The target was 4a-hydroxytetrahydrobiopterin dehydratase from an unclassified Rhodobacter, or possibly one domain of it. Its site was a mostly helical surface mixing nonpolar and charged side chains.

Target sequence: MSDQSFSSTICEACTIGAPSATPDELERFLALHSDWKLQAADDYRFLTRAYRFKNYAQALVFTNQVSAIAEAENHHPEITLAYGKATVQWWSHKIKNIHLSDLVFAARTDDIYQTLTIPKV

Starting minibinder, 66 residues: SMSNKVEFYYLLVQEILRKKKLSKKDQKFGRDLLKEVKKAAGTKDPEGVEKYADLLEQFVEKVMSQ

Co-folded model of the target and the binder:
Amino acid sequence: MSDQSFSSTICEACTIGAPSATPDELERFLALHSDWKLQAADDYRFLTRAYRFKNYAQALVFTNQVSAIAEAENHHPEITLAYGKATVQWWSHKIKNIHLSDLVFAARTDDIYQTLTIPKV
Amino acid sequence: SMSNKVEFYYLLVQEILRKKKLSKKDQKFGRDLLKEVKKAAGTKDPEGVEKYADLLEQFVEKVMSQ
């Protein structure tokens, strides 16, 4: 093990056999973060939300801030950036499903969006 | 550091306080609870952090049921 920093920083959701988020956790999350959708692909489940912005520059700032927390904690989403829009998907690759950490990061993604787009009151 | 469970319920309480109409007592309790969790996370107190997970979850259960 020549570089422990890569191996030792593996998040809980990055391990094979980590438990999926429970039905109660998913239900509570979706009830409060209702713009997120739980979807299934052929062999995995994921959370997805599309975010709207005034322009590309604002969408880019959002994308960079989500990417910054992802890189800092070694837990990464899929992000599609377009003019006035960013679509974010959270799921855990090793379990091909939603882990509790994906719910945490989805909620933090919403917080980033709210901070950037709803500060004027 | 704060576990995924503590952080999950912390963020749920934040969202509840923002979106739901709570009694003055529940609103204050929720705000005070979030402040205490943030302080405990800063001091790296694992026993305190686990106690907050239970309190946060109990608060969520109470306010989401009625």
């Amino acid at each position: 093990m020549s570089d422990q920093s890569f191996s030792s920083t593996i998040c809980e959701a990055c391990t094979i056999g980590a438990p999926s988020a429970t039905p109660d956790e998913l239900e509570r999350f979706l009830a409060l973060h209702s713009d997120w959708k739980l979807q299934a692909a052929d062999d995995y489940r994921f959370l997805t939300r599309a975010y709207r912005f005034k322009n590309y520059a604002q969408a880019l700032v959002f994308t960079n801030q989500v990417s910054a927390i992802a890189e800092a904690e070694n837990h990464h989403p899929e992000i599609t950036l377009a003019y006035g829009k960013a679509t974010v998907q959270w799921w855990s690759h090793k379990i091909k499903n939603i882990h509790l950490s994906d719910l945490v990061f989805a909620a933090r993604t919403d917080d980033i969006y709210q901070t950037l787009t709803i500060p004027k009151v | 550091s704060m576990s995924n469970k503590v952080e999950f319920y912390y963020l749920l309480v934040q969202e509840i306080l923002r979106k739901k109409k709570l009694s003055k007592k529940d609103q204050k309790f929720g705000r005070d609870l979030l402040k205490e969790v943030k302080k405990a996370a800063g001091t790296k107190d694992p026993e305190g952090v686990e106690k907050y997970a239970d309190l946060l979850e109990q608060f969520v259960e109470k306010v989401m049921s009625q």

The binder's first helix lay across two stretches of the target, Glu25 to His33 and Leu100 to Gln114, while its third helix reached target Arg28 and Leu32. All structures and binding effects here were predicted by computation, not measured. Each round altered the parent, the best design up to that point.

## Round 1: F8M/E15D

Binder Phe8 nestled among target Glu25, Phe29, Leu100 and Leu103, and binder Glu15 lay against target Leu32 and His33. For predicted binding, F8M/E15D was very harmful, leaving no reliable pose. Flexible methionine may have replaced the flat ring poorly, or aspartate may have been too short.

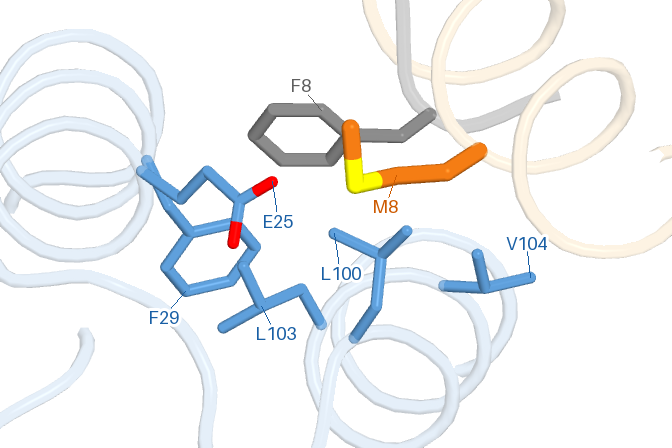
F8M, with the old side chain gray, the new one orange, and target residues including Phe29 and Leu100 blue. Here and below, any dashes link polar atoms that lie close in one sampled model; only those that persist from model to model count as bonds in the text.

## Round 2: E50A/M64L

In the binder's third helix, Glu50 had no lasting target contact, while Met64 touched target Arg28 and Leu32. According to the model, E50A/M64L likely enhanced binding, and the variant became the parent. Leu64 kept the same partners and Ala50 gained none, so the contacts did not explain the improvement.

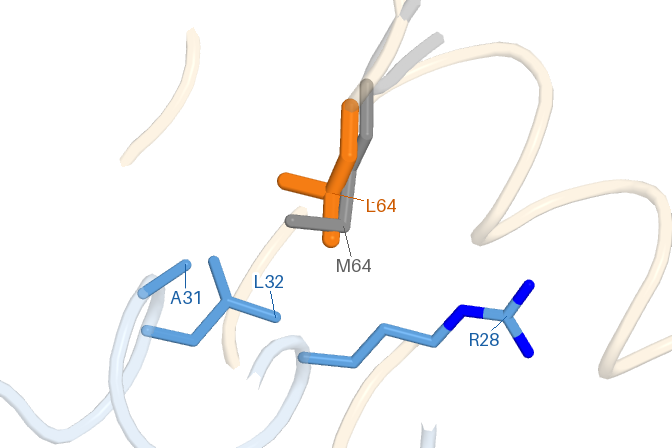
M64L beside target Arg28, Ala31 and Leu32.

## Round 3: F8T/L12Q

Binder Phe8 filled a largely nonpolar pocket, and Leu12 rested on target Arg28 and Leu32. When the binder took on F8T/L12Q, the result was a large predicted loss of binding. No credible pose emerged, perhaps because polar side chains were costly to bury there.

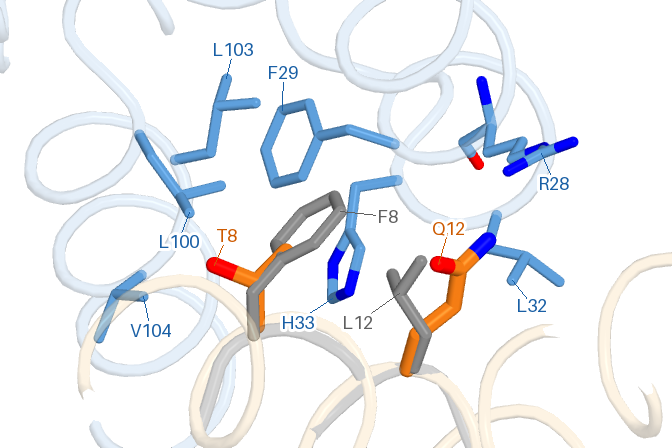
F8T/L12Q overlaid on the parent's pose, near target Phe29, Leu32 and Leu100.

## Round 4: F8Q/K20I

Binder Phe8 occupied its pocket, while the loop residue Lys20 grazed target Leu32. With F8Q/K20I in place, modelled binding was far weaker than the parent's. The binder could not be placed reliably, and losing the ring seemed the likelier cause.

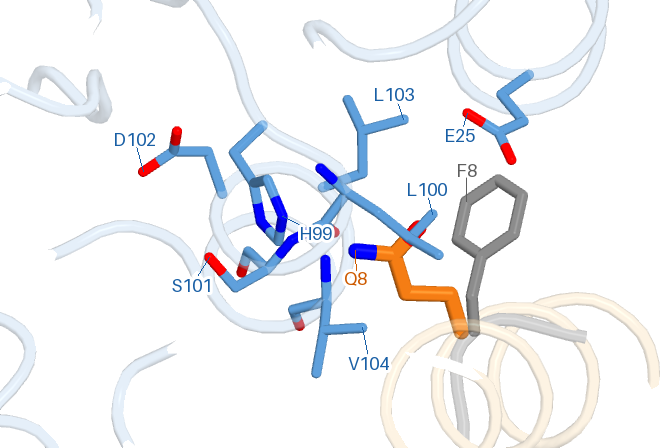
F8Q overlaid on the parent's pose, near target Glu25, Leu100 and Leu103.

## Round 5: L11F/E61W

Binder Leu11 fitted against target Val104, Ala107 and Arg108, and binder Glu61 brushed target Arg28. Assessed against the target, L11F/E61W showed a large loss in computed affinity. Its pose was uncertain, and either aromatic ring might have crowded the interface.

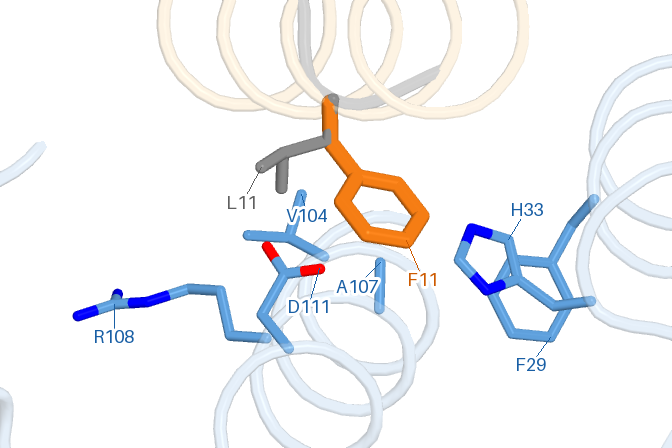
L11F overlaid on the parent's pose, near target Val104, Ala107 and Arg108.

## Round 6: N4L/L12M

Binder Asn4 hydrogen-bonded to target Glu12 and touched Leu100 and Ser101; binder Leu12 met target Arg28 and Leu32. Swapped into the parent, N4L/L12M scarcely altered predicted binding and was not kept.

Met12 retained leucine's partners, and Leu4 traded the hydrogen bond for contact with target Val104. Binder Ser1 now bonded to target Glu12, while binder Phe8 and Ala41 reached target Val104 and Phe6, respectively. Gains and losses may have balanced.

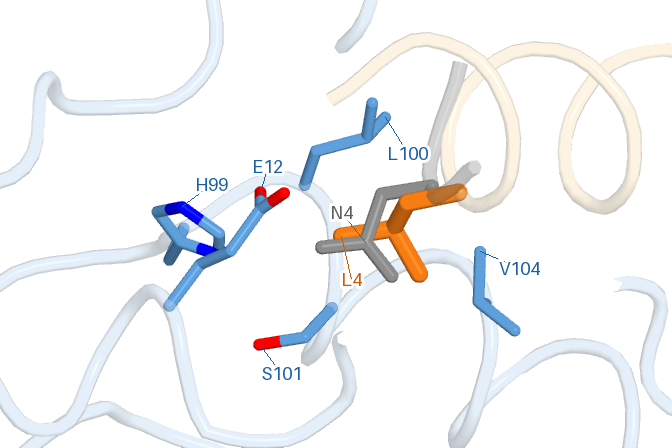
N4L among target Glu12, Leu100, Ser101 and Val104.

## Round 7: F8R/K44M

Binder Phe8 bridged both target stretches, whereas Lys44, in a loop, had no steady partner. For predicted binding, F8R/K44M was severely damaging. No dependable pose remained, plausibly because the pocket accommodated a charge poorly, even with target Glu25 nearby.

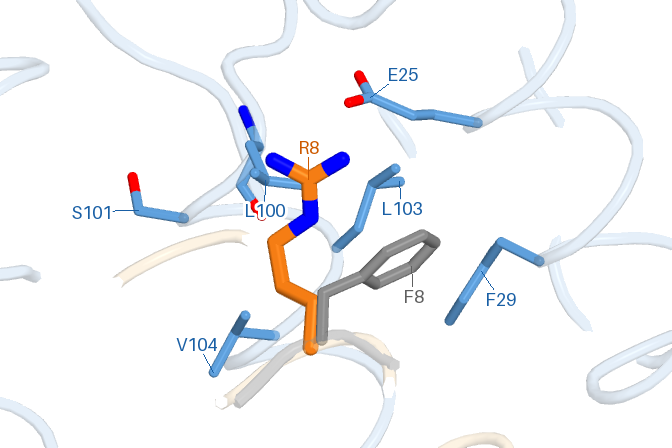
F8R overlaid on the parent's pose, near target Glu25, Phe29 and Leu103.

## Round 8: S3Y/K19V

Binder Ser3 lacked a stable contact, and Lys19 hydrogen-bonded to the backbone of target Leu32. The model indicated that S3Y/K19V likely diminished binding greatly.

Tyr3 reached target Phe6 and Ile10, and binder Ala41 also met Phe6. However, Val19 lost contact, and binder Arg18 lost its salt bridge to target Asp111. The new packing apparently could not repay those polar losses.

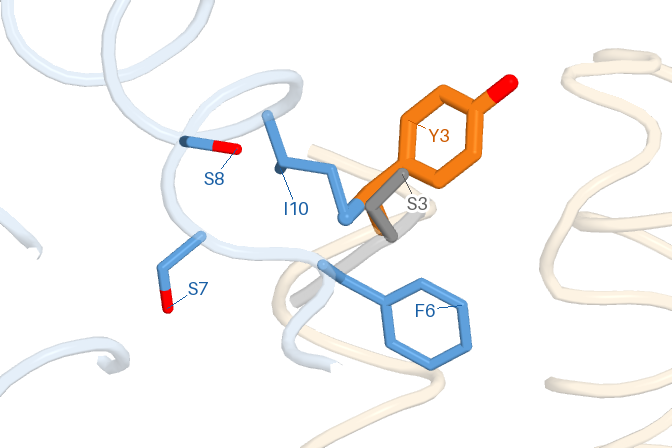
S3Y beside target Phe6 and Ile10.

## Round 9: F8Y/E15L

Binder Phe8 sat in its pocket, and Glu15 adjoined target Leu32 and His33. Adopting F8Y/E15L brought a steep predicted loss of binding, with no trustworthy pose. Even an added hydroxyl may have been unwelcome in the pocket, though Leu15 could also have been responsible.

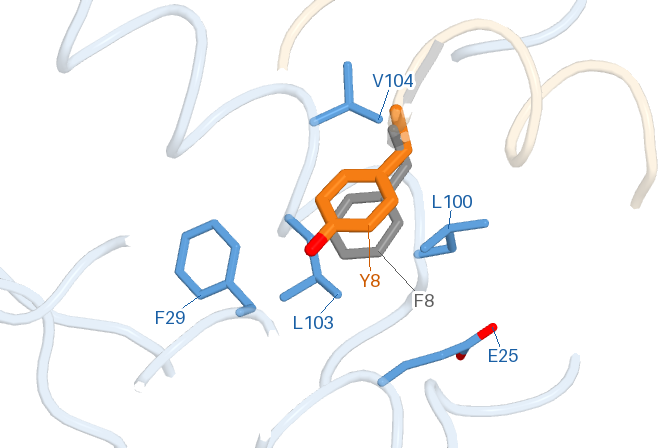
F8Y among target Glu25, Phe29, Leu100 and Leu103.

## Round 10: L11Q/E15N

Binder Leu11 contacted target Val104, Ala107 and Arg108, and binder Glu15 met target Leu32 and His33. With L11Q/E15N, expected binding fell far below the parent's.

Gln11 hydrogen-bonded to the backbone of target Val104 but left Arg108, and Asn15 left target His33. Binder Arg18 lost its bond to target Gln114, and binder Leu64 its contact with target Arg28. The new bond seemingly could not offset a looser fit.

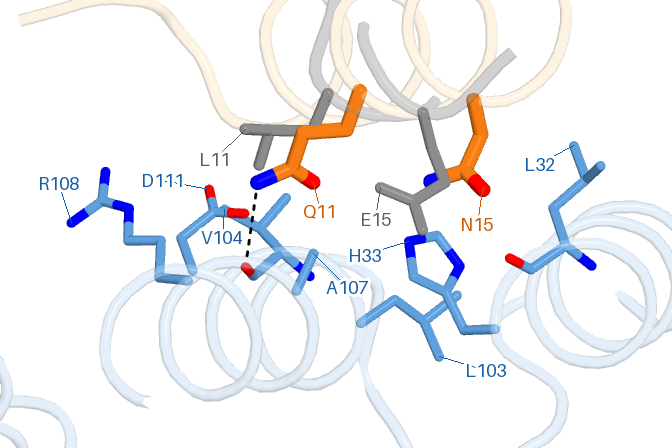
L11Q/E15N near target Leu32, His33, Val104 and Ala107.

## Round 11: E15V/E57D

Binder Glu15 leaned on target Leu32 and His33, and binder Glu57 formed a salt bridge with target Arg28. Variant E15V/E57D registered a loss in computed affinity.

Both replacements kept those interactions. Binder Ser3 gained target Phe6 and Ser7, and binder Tyr9 settled against target Arg28, but binder Leu11 left target Arg108. These mixed shifts offered no clear explanation.

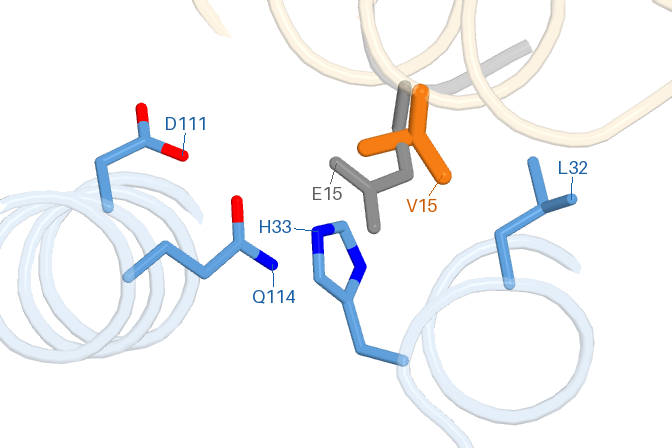
E15V beside target Leu32 and His33.

## Round 12: Y9D/L12D

Binder Tyr9 hydrogen-bonded to target Arg28, and binder Leu12 covered target Arg28 and Leu32. Introduced into the parent, Y9D/L12D badly impaired modelled binding and left the pose unresolved. Although aspartate can pair with arginine, burying charge beside target Leu32 probably cost more than it returned.

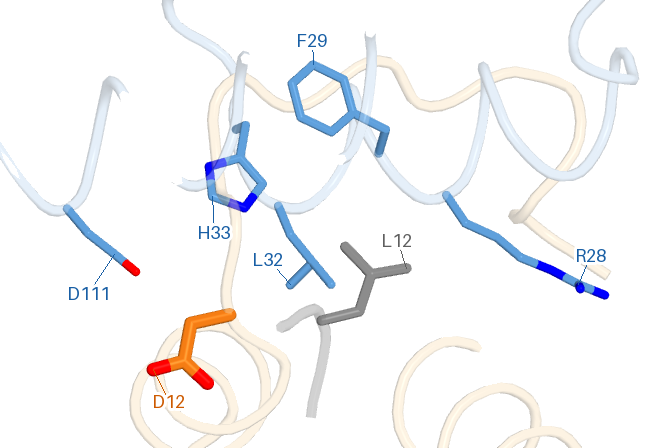
L12D overlaid on the parent's pose, near target Arg28 and Leu32.

## Round 13: L11F/K44N

Binder Leu11 lay against target Val104, Ala107 and Arg108; binder Lys44 had no regular contact. For predicted binding, L11F/K44N was strongly detrimental.

Phe11 exchanged target Val104 for Asp111, and binder Glu57 lost its bridge to target Arg28. Together with round 5, this suggested that phenylalanine was too bulky here, although it was never tested alone.

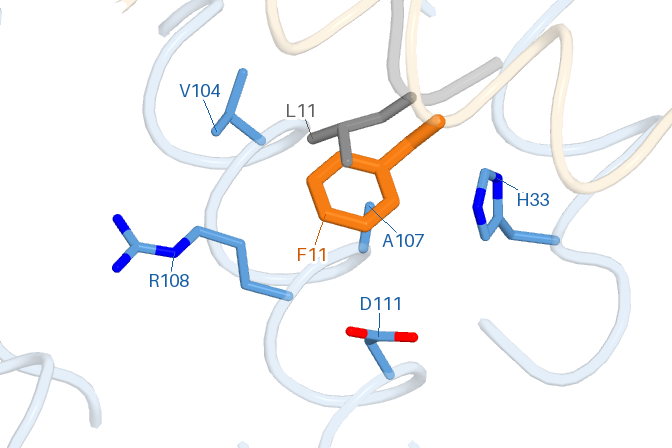
L11F among target Val104, Ala107, Arg108 and Asp111.

## Round 14: L12F/R18K

Binder Leu12 touched target Arg28 and Leu32, while binder Arg18 paired with target Asp111 and hydrogen-bonded to Gln114. By the model's account, L12F/R18K likely weakened binding sharply. No convincing pose formed. The ring may have been too large, or lysine unable to reproduce arginine's bonds.

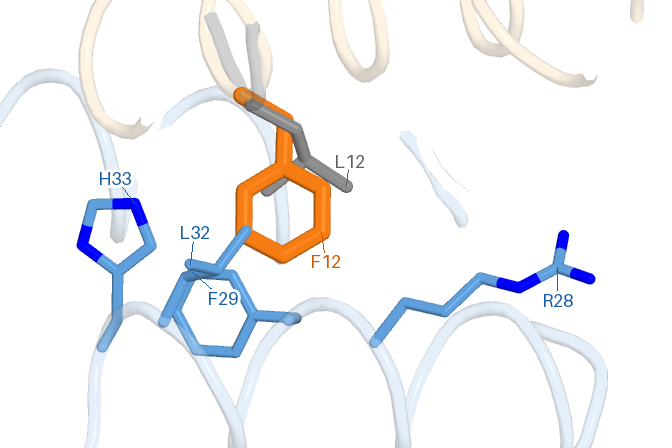
L12F overlaid on the parent's pose, near target Arg28, Phe29 and Leu32.

## Round 15: N4I/E15Q

Binder Asn4 bonded to target Glu12 and touched Leu100 and Ser101; binder Glu15 met target Leu32 and His33. Taking on N4I/E15Q improved predicted binding, and this variant became the parent.

Ile4 gave up the hydrogen bond but added target Val104, as did binder Phe8, and binder Lys5 reached target Leu100. Gln15 kept its contacts and bonded to the backbone of target Leu32, plausibly because its amide could donate a hydrogen bond where glutamate could not. Either change, or both, could have produced the gain.

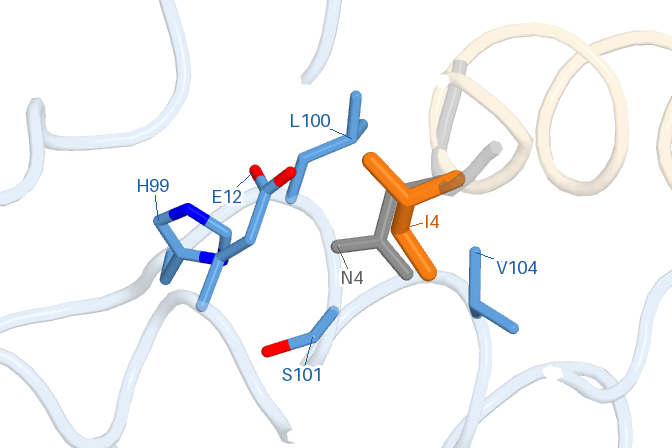
N4I among target Glu12, Leu100, Ser101 and Val104.

## Round 16: L12V/E61L

Binder Leu12 now touched target Arg28, Phe29 and Leu32, and binder Glu61 lay along target Arg28 in a salt bridge. With L12V/E61L installed, computed binding was much weaker than the parent's.

Val12 reached only target Leu32, Leu61 merely skimmed target Arg28, and binder Leu64 lost target Arg28 and Ala31. Shorter reach and lost charge probably loosened this region.

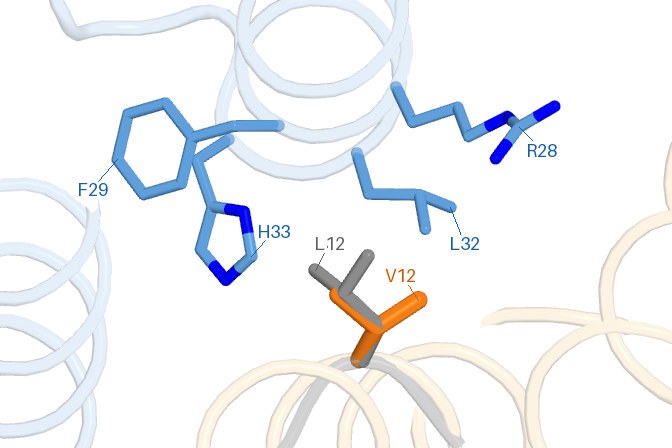
L12V beside target Arg28, Phe29 and Leu32.

## Round 17: I4A/F8K

Binder Ile4 covered target Leu100, Ser101 and Val104, next to the pocket holding binder Phe8. Variant I4A/F8K showed a large drop in predicted affinity and had no reliable pose. Alanine presumably surrendered packing, while lysine brought charge into nonpolar surroundings.

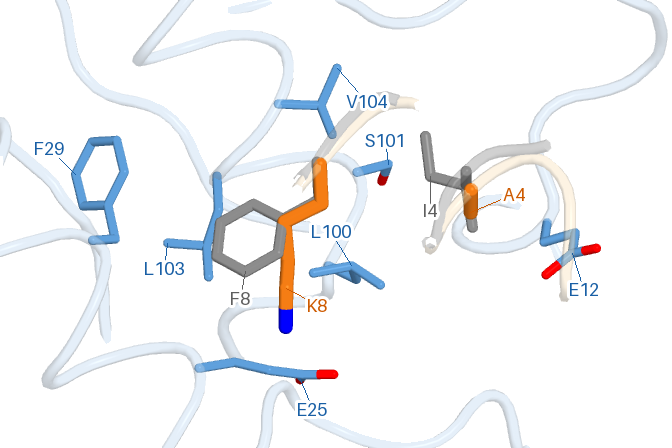
I4A/F8K overlaid on the parent's pose, near target Phe29, Leu100 and Val104.

## Round 18: R18Y/A41V

Binder Arg18 bonded to target Asp111 and Gln114, and binder Ala41 touched target Phe6. Placed in the parent, R18Y/A41V left predicted binding about the same and was not kept. Tyr18 rested against target Gln114, and Val41 retained target Phe6. Arginine's polar bonds thus appeared replaceable, at least in this pairing.

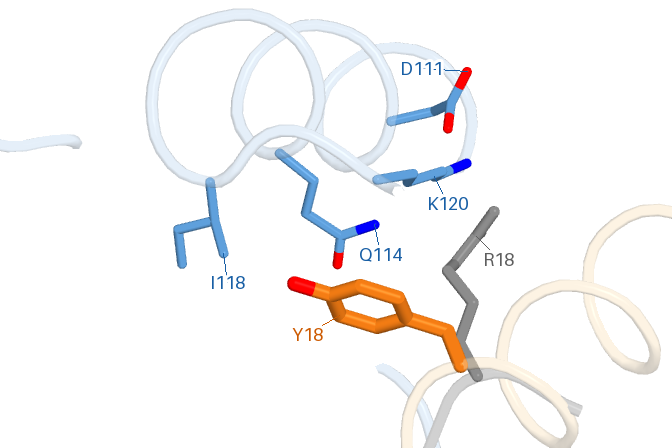
R18Y near target Asp111 and Gln114.

## The final design

The best design came from round 15. It carried N4I/E15Q/E50A/M64L and was predicted to bind far better than the start, with a confidently modelled interface.

Final sequence: SMSIKVEFYYLLVQQILRKKKLSKKDQKFGRDLLKEVKKAAGTKDPEGVAKYADLLEQFVEKVLSQ

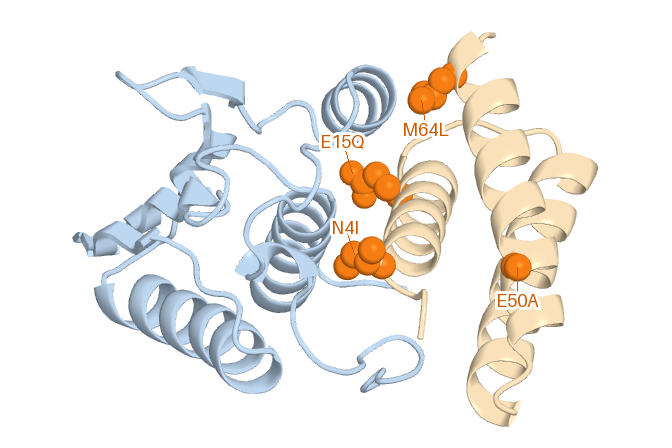
The final complex, with the target pale blue, the binder pale orange, and side chains differing from the start as orange spheres.

The predictions favored a nonpolar stripe on the binder's first helix: Ile4, Phe8, Leu11 and Leu12, facing target Phe29, Leu32, Leu100, Leu103, Val104 and Ala107. Beyond it, they favored binder Gln15 at the backbone of target Leu32, and binder Glu57, Glu61 and Leu64 around target Arg28, supplying opposite charge and nonpolar cover. Leucine at binder position 4, methionine at 12, tyrosine at 18 and valine at 41 were tolerated.

Because changes came in pairs, individual preferences remained inferences. Still, the predictions argued against replacing Phe8, against aromatic or polar side chains at 11 and 12, and against shortening residues 12 or 15.